Biochemist: The target is a DUF3247 domain-containing protein from Rhodanobacteraceae.

Target sequence: MSKQAPRICTTDADVGRLETLISQLPAHGRVVLSLRNGTTYTGVVKVRASTQVFRDPQGEEGINAVITLESPAAPHGAWNLWLDQVEHVEHLDSGLGGEN

Starting nanobody: QVQLVESGGGSVQAGGSLRLSCAASGSTSSIKAMGWFRQAPGKEREGVAALYIKYGIEYYADSVKGRFTVSLDNAKNTVYLQMNSLKPEDTALYYCAAITSKLIRLGNPKYYDYWGQGTQVTVSA

Folding the sequences together gives this model.
């Protein structure tokens, strides 16, 4: 059975943006993800995402990616977020080295 | 201004393997994706497998997943379709196609703007 997504990307620009976001989301990174609808999620990247082929609700095939973000708070849960909806990534660990 | 030439078709018994090749020439730097489609008599042309070249993203129809593999030899501008565990229902005319336009939908023939002449694959029981 084909994997399904609520939306798909079909242009170099949109797929390139997914790849850029994936590069900003290494496994175990602590991040704040800001979605296009204004919602934010703070957590730890569980695994590195990858782009894959999905079908949208109209049966059309395209490209998207899912990121799994683990909640730091109890009860510890996880969010599965579609990267096409992520507008901005903020890294919470970028200052931990203290050398910038 | 892209030319596509398929080869490697033929007849095999069920369970056999074939490898198709598609050599691209002309303005090959404009190619964003290459794919394989097939059409059996009385059926619509359907997507089989495709490759989004820049990002290495692969598409496979559900009916061929695990049996067929698409790959690219970038130096030769040649895409391959390795077909294993062939079944009679895989019998069809197989076409190579390329996307050079802005919209990339790997499994949809509507979005492919260059096409080869086709190579026949026949799988007998």
């Amino acid at each position: 059975m084909s994997k399904q997504a609520p939306r798909i990307c079909t242009t170099d620009a949109d797929v390139g943006r997914l790849e850029t976001l994936i590069s900003q989301l290494p496994a175990h990174g602590r991040v704040v993800l800001s979605l296009r609808n204004g919602t934010t999620y703070t957590g730890v990247v569980k695994v590195r995402a990858s782009t894959q082929v999905f079908r949208d609700p109209q049966g059309e095939e395209g490209i998207n990616a899912v990121i799994t973000l683990e909640s730091p708070a109890a009860p510890h849960g996880a969010w599965n977020l579609w990267l096409d909806q992520v507008e901005h990534v903020e890294h919470l660990d970028s200052g931990l080295g203290g050398e910038n | 201004q892209v030319q596509l030439v398929e080869s490697g078709g033929g007849s095999v018994q069920a369970g056999g393997s074939l490898r198709l090749s598609c050599a691209a020439s002309g303005s090959t730097s404009s190619i964003k994706a290459m794919g394989w489609f097939r059409q059996a008599p009385g059926k619509e042309r359907e997507g089989v497998a495709a490759l989004y070249i820049k990002y290495g993203i692969e598409y496979y129809a559900d009916s061929v997943k695990g049996r067929f593999t698409v790959s690219l030899d970038n130096a030769k501008n040649t895409v391959y379709l390795q077909m294993n565990s062939l079944k009679p229902e895989d019998t069809a005319l197989y076409y190579c196609a390329a996307i050079t336009s802005k919209l990339i939908r790997l499994g949809n023939p509507k979005y492919y703007d260059y096409w080869g002449q086709g190579t026949q694959v026949t799988v007998s029981a």

Structural biologist: All structures and effects on binding here are computed by a model, not measured.

Biochemist: Numbering straight along each chain, the first step is Y55N in the nanobody's CDR2. What happens?

Structural biologist: Predicted affinity decreases sharply. Tyr55 lies against Val15, Gly16 and Glu19 on a target helix, and with Asn55 the model finds no reliable binding pose. A small polar amide probably cannot cover the surface that the ring does.

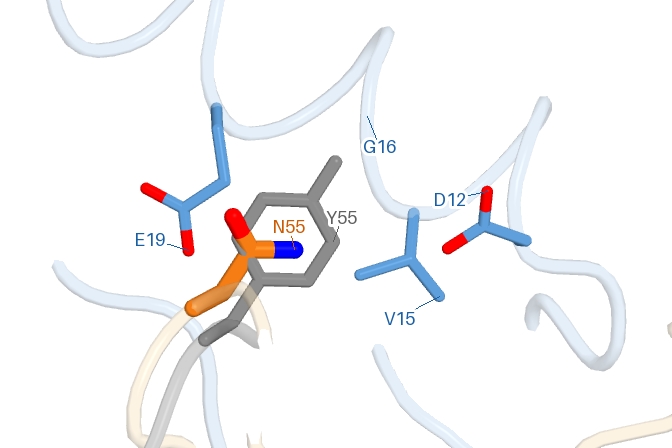
Y55N, with the old side chain in gray, the new one in orange, and target Asp12, Val15, Gly16 and Glu19 in blue. Only one of the repeated predictions is pictured each time, with dashes for its possible hydrogen bonds; the discussion ignores those that don't recur across predictions.

Biochemist: What about L106V with G107L, in CDR3?

Structural biologist: There is a large decrease in predicted affinity. Leu106 only grazes target Val53, while the backbone of Gly107 hydrogen-bonds to target Glu61. The variant cannot be placed with confidence. A side chain at 107 might crowd the loop, but either mutation could be responsible.

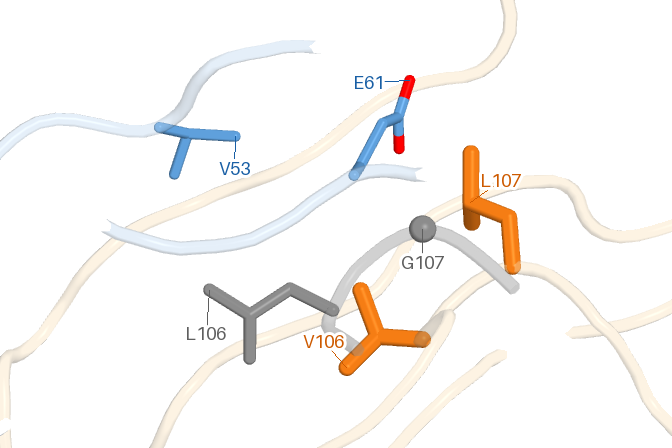
L106V and G107L, with target Val53 and Glu61.

Biochemist: And K32N in CDR1, together with I104F in CDR3?

Structural biologist: Predicted affinity decreases steeply. In the parent, still the starting design, Lys32 rests against target Asp12, and Ile104 forms a backbone-to-backbone hydrogen bond with target Thr10. The variant's pose is uncertain, and this step cannot separate the two mutations.

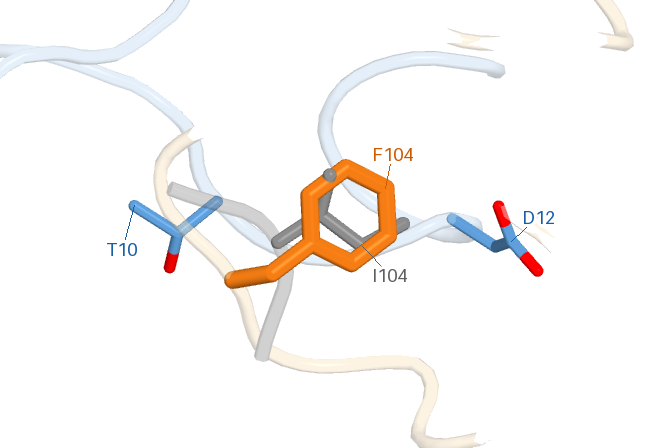
I104F, overlaid on the parent's pose, with target Thr10 and Asp12.

Biochemist: How does I104M do when paired with G107H?

Structural biologist: The pair decreases predicted affinity. Both original residues bond through their backbones, to target Thr10 and Glu61 respectively. New side chains could in principle keep those bonds, so the lack of a dependable pose may reflect a change in the shape of CDR3.

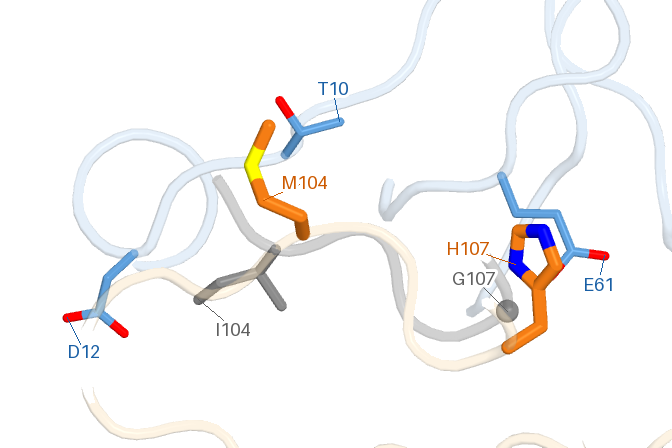
I104M and G107H, with target Thr10, Asp12 and Glu61.

Biochemist: What do Y55P and I57S do in CDR2?

Structural biologist: They greatly decrease predicted affinity. Tyr55 covers the target helix, and Ile57 sits against target Thr51 and Ile63. No convincing complex emerges without them. Both mutations remove nonpolar bulk, and proline also restricts the backbone, so several causes are plausible.

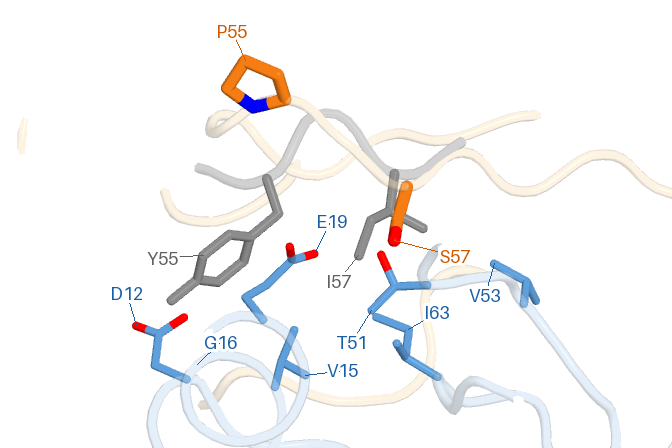
Y55P and I57S, overlaid on the parent's pose, with target residues including Val15, Gly16, Glu19, Thr51 and Ile63.

Biochemist: And Y55L alone?

Structural biologist: Predicted affinity decreases, though less than with asparagine. Leucine keeps some hydrophobic character where the ring meets target Val15 and Gly16, yet the pose is still unreliable. Glycine leaves a shallow patch on a helix, which may suit a flat ring better than a branched chain.

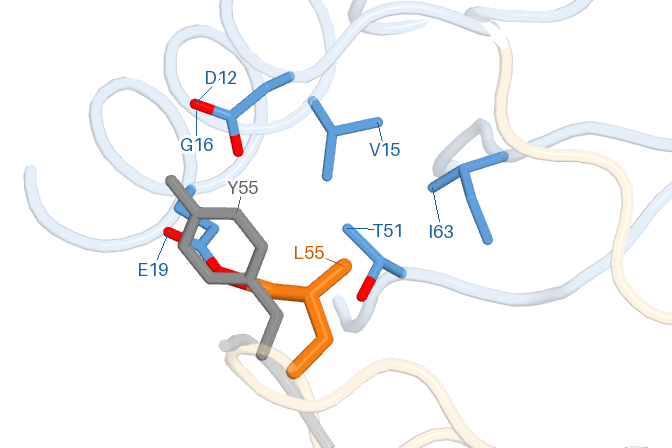
Y55L, with target residues including Val15, Gly16 and Glu19.

Biochemist: What comes of E58Q, also in CDR2?

Structural biologist: Predicted affinity increases, and this variant becomes the parent. Glu58 and Gln58 both merely brush target Val53, so the contacts don't explain the gain. Removing a negative charge might help near a target site that includes Asp12, Glu19, Glu60 and Glu61.

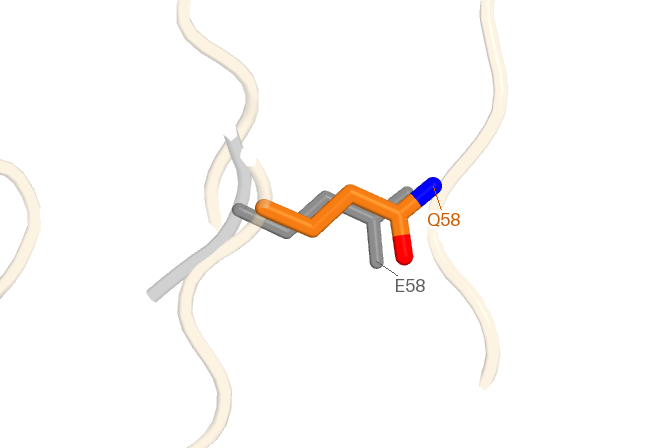
E58Q, with no target residue near enough to be drawn.

Biochemist: With Gln58 in place, what does Y52K do in the same loop?

Structural biologist: It brings a large decrease in predicted affinity. Tyr52 hydrogen-bonds to target Asp12 and nestles against target Val15 and Ile63. Lysine could in theory pair with the aspartate, but it yields no trustworthy pose. Its charge apparently cannot replace the ring's packing.

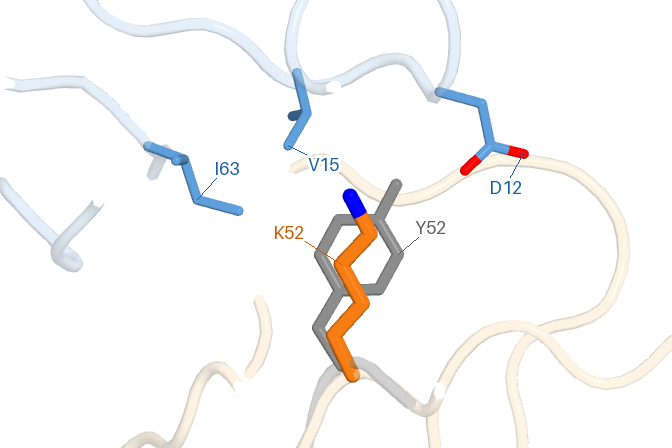
Y52K, overlaid on the parent's pose, with target Asp12, Val15 and Ile63.

Biochemist: What about K32N by itself?

Structural biologist: Predicted affinity is essentially unchanged, so the parent keeps Lys32. That lysine forms a salt bridge with target Asp12, whereas Asn32 makes no lasting contact. A new backbone hydrogen bond between binder Lys102 and target Asp12 may compensate. This points to I104F as the likelier problem in the earlier pair, although the parent differs.

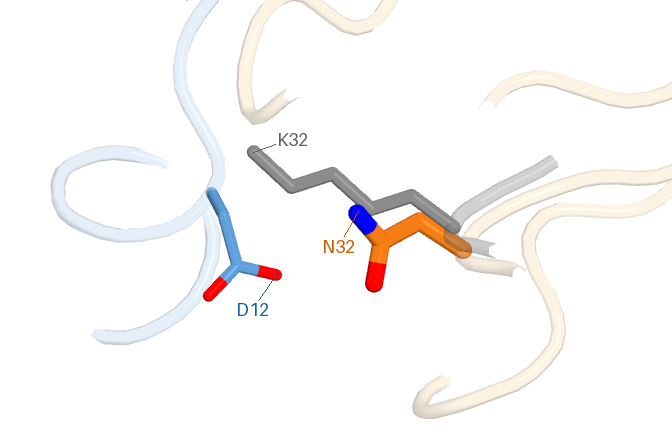
K32N, with target Asp12.

Biochemist: How does Y52W fare?

Structural biologist: It increases predicted affinity and is carried forward with Gln58. Trp52 preserves the hydrogen bond to target Asp12 and the packing against Val15 and Ile63, and also reaches target Thr10 and Thr11. Binder Tyr55 gains contact with target Asp12, plus hydrogen bonds to the backbones of that residue and Gly16. The larger ring seems to fill the site better while still offering a hydrogen-bond donor.

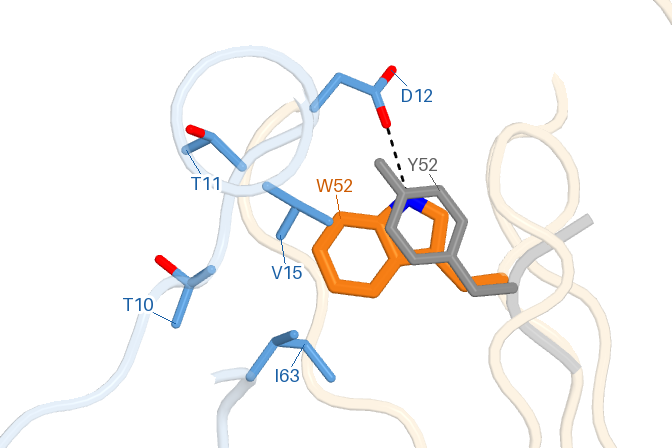
Y52W, with target Thr10, Thr11, Asp12, Val15 and Ile63.

Biochemist: And Y59L, farther along CDR2?

Structural biologist: Predicted affinity holds about level, and the parent stays. Tyr59 leans on Val53 in a target strand. Leu59 does the same and also touches target Met1, suggesting that this contact needs nonpolar bulk more than a ring.

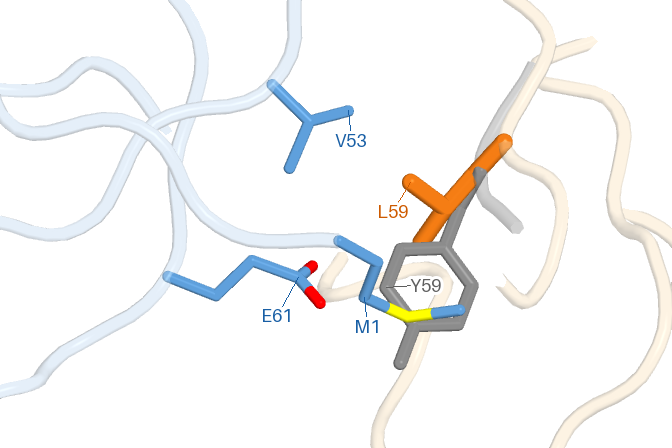
Y59L, with target Met1, Val53 and Glu61.

Biochemist: What happens with I104Y and N108V in CDR3?

Structural biologist: Predicted affinity decreases markedly. The parent has Ile104 bonded to the backbone of target Thr10, with Asn108 just skimming target Glu61. The variant has no well-defined pose. As with I104F, a ring at 104 may fit poorly, but neither step isolates that change.

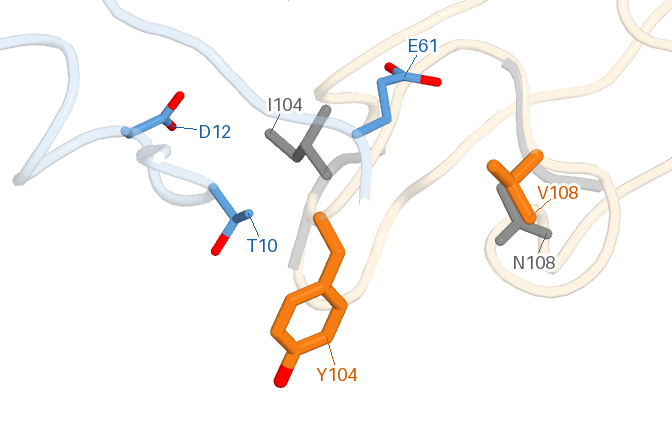
I104Y and N108V, overlaid on the parent's pose, with target Thr10, Asp12 and Glu61.

Biochemist: What does Y59W give?

Structural biologist: There is little change in predicted affinity, so Tyr59 remains. Trp59 keeps the contact with target Val53 and adds packing and a hydrogen bond with target Glu61. Extra contacts need not pay off, perhaps because a new hydrogen bond only replaces one with water.

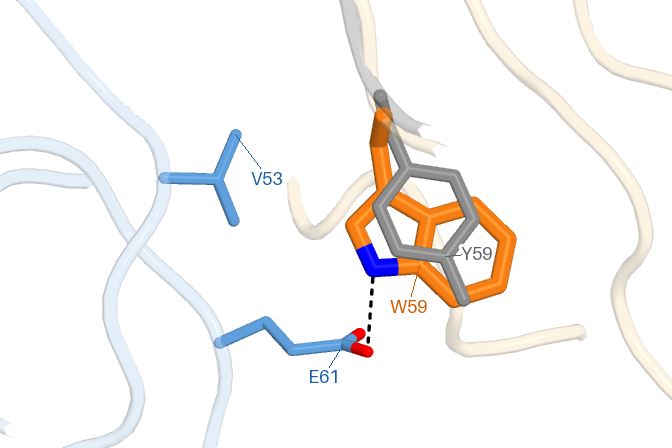
Y59W, with target Val53 and Glu61.

Biochemist: How about T100L with L103N, both in CDR3?

Structural biologist: Predicted affinity stays about the same, and neither is kept. Position 100 has no consistent target contact with either side chain. Leu103 lightly touches target Thr10 and Thr11, whereas Asn103 hydrogen-bonds to Thr10. Meanwhile, binder Arg105 loses its packing against target Glu60, so gain and loss may cancel.

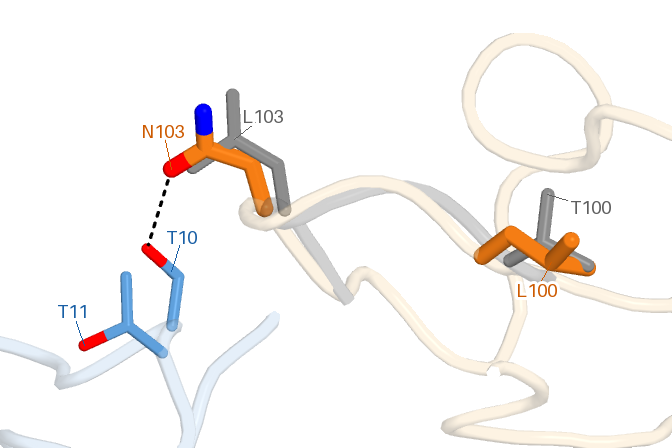
T100L and L103N, with target Thr10 and Thr11.

Biochemist: And I104L on its own?

Structural biologist: Predicted affinity decreases sharply. Leu104 retains the backbone bond to target Thr10, but other contacts shift. Binder Trp52 loses its contact with Thr10 and its hydrogen bond to target Asp12, and the salt bridge to Asp12 passes from binder Lys32 to Lys54. Isoleucine branches closer to the backbone than leucine does, and I infer that its shape helps hold the surrounding interface in place.

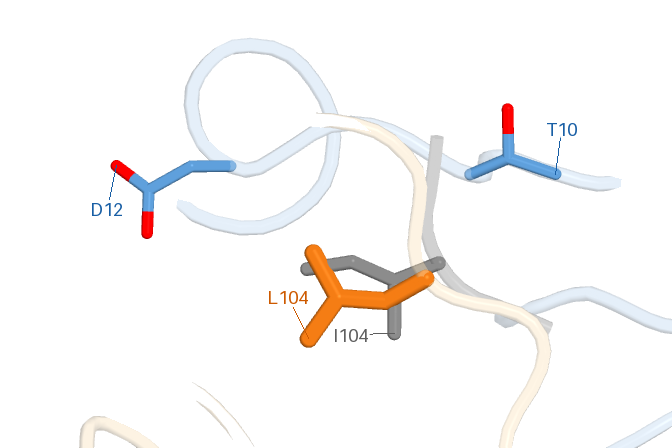
I104L, with target Thr10 and Asp12.

Biochemist: What about Y55F in CDR2 with R105Y in CDR3?

Structural biologist: Together they increase predicted affinity, and both join the parent. Phe55 gives up tyrosine's hydrogen bonds to the target backbone but still covers Asp12, Val15, Gly16 and Glu19. Tyr105 loses arginine's salt bridge to target Glu60 and its contact with Glu61, stays against Thr10 and Glu60, and reaches target Ile8.

Elsewhere, binder Tyr59 gains contact with target Glu61, and binder Asp62 and Asn108 gain hydrogen bonds to the target's Ser2 backbone and Glu60, respectively. Binder Ile57 leaves target Thr51, and binder Gly107 loses its bond to Glu61. Better packing may outweigh the lost polar contacts, but neither mutation can take the credit alone.

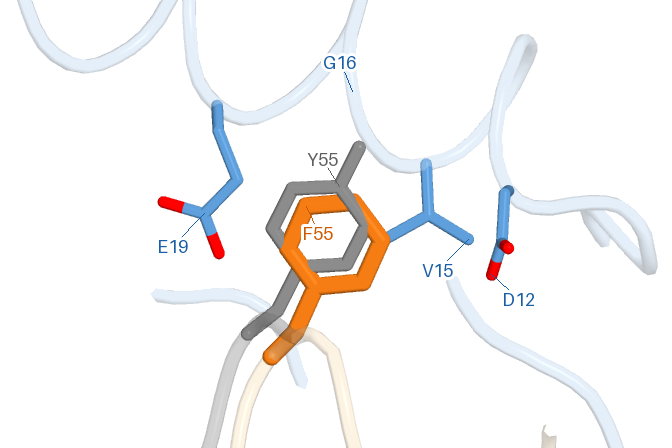
Y55F, with target Asp12, Val15, Gly16 and Glu19.

Biochemist: What does W52R do to that parent?

Structural biologist: A steep decrease in predicted affinity follows. Trp52 spans target Thr10, Thr11, Val15 and Ile63 while bonding to Asp12, and the arginine variant cannot be positioned reliably. As with lysine, a flexible, charged chain seems a poor match for this partly nonpolar site.

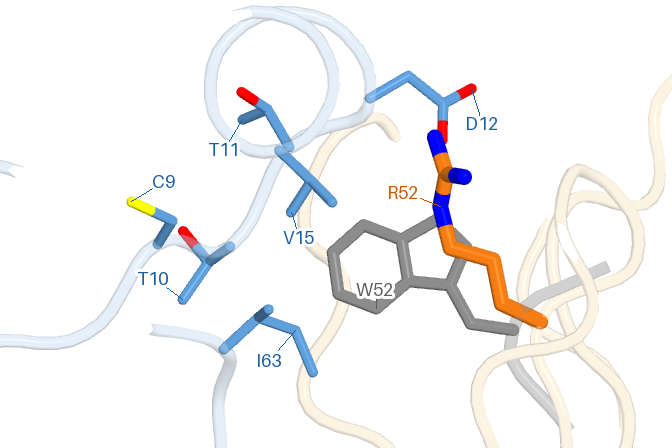
W52R, overlaid on the parent's pose, with target Cys9, Thr10, Thr11, Asp12, Val15 and Ile63.

Biochemist: And F55M?

Structural biologist: Predicted affinity decreases greatly. Phe55 lies along the target helix from Asp12 to Glu19, while Met55 leaves the pose unresolved. Taken with leucine, this suggests that hydrophobicity is not enough here and that the flat ring matters.

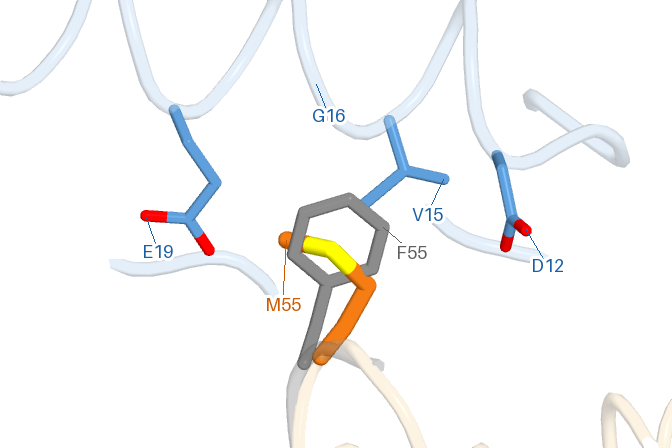
F55M, overlaid on the parent's pose, with target Asp12, Val15, Gly16 and Glu19.

Biochemist: Which design comes out best overall?

Structural biologist: The one carrying Y52W, Y55F, E58Q and R105Y. Its predicted affinity is far above that of the starting nanobody, and its interface is modelled with confidence.

Final sequence: QVQLVESGGGSVQAGGSLRLSCAASGSTSSIKAMGWFRQAPGKEREGVAALWIKFGIQYYADSVKGRFTVSLDNAKNTVYLQMNSLKPEDTALYYCAAITSKLIYLGNPKYYDYWGQGTQVTVSA

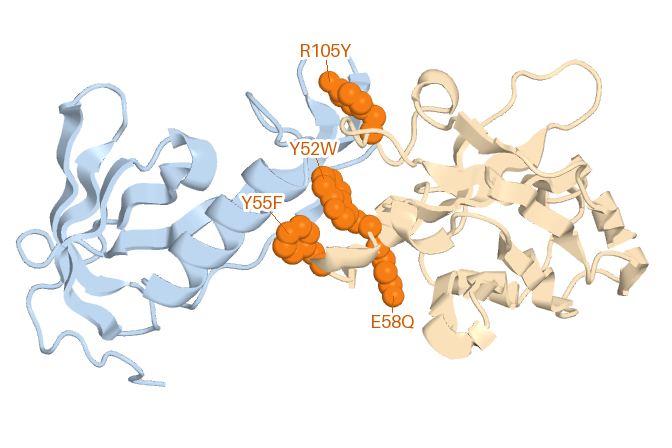
The whole final complex, with the target in pale blue, the binder in pale orange and the side chains that differ from the start as orange spheres.

Biochemist: So what does this target want from a binder?

Structural biologist: The predictions favor two aromatic anchors in CDR2. Position 52 does best with tryptophan, which packs against target Thr10, Thr11, Val15 and Ile63 and hydrogen-bonds to Asp12. Position 55 wants a flat ring, phenylalanine or tyrosine, over the target helix around Gly16. In CDR3, they favor isoleucine at 104, with its backbone bonded to target Thr10. Tyrosine at 105, against target Ile8, Thr10 and Glu60, is supported only in combination with Phe55.

Neutral glutamine is preferred to glutamate at binder position 58. Position 59 accepts tyrosine, leucine or tryptophan against target Val53, and the salt bridge from binder Lys32 appears dispensable. The predictions argue against lysine or arginine at 52 despite the acidic partner, against non-aromatic residues at 55, and against replacing Ile104, even with something as similar as leucine.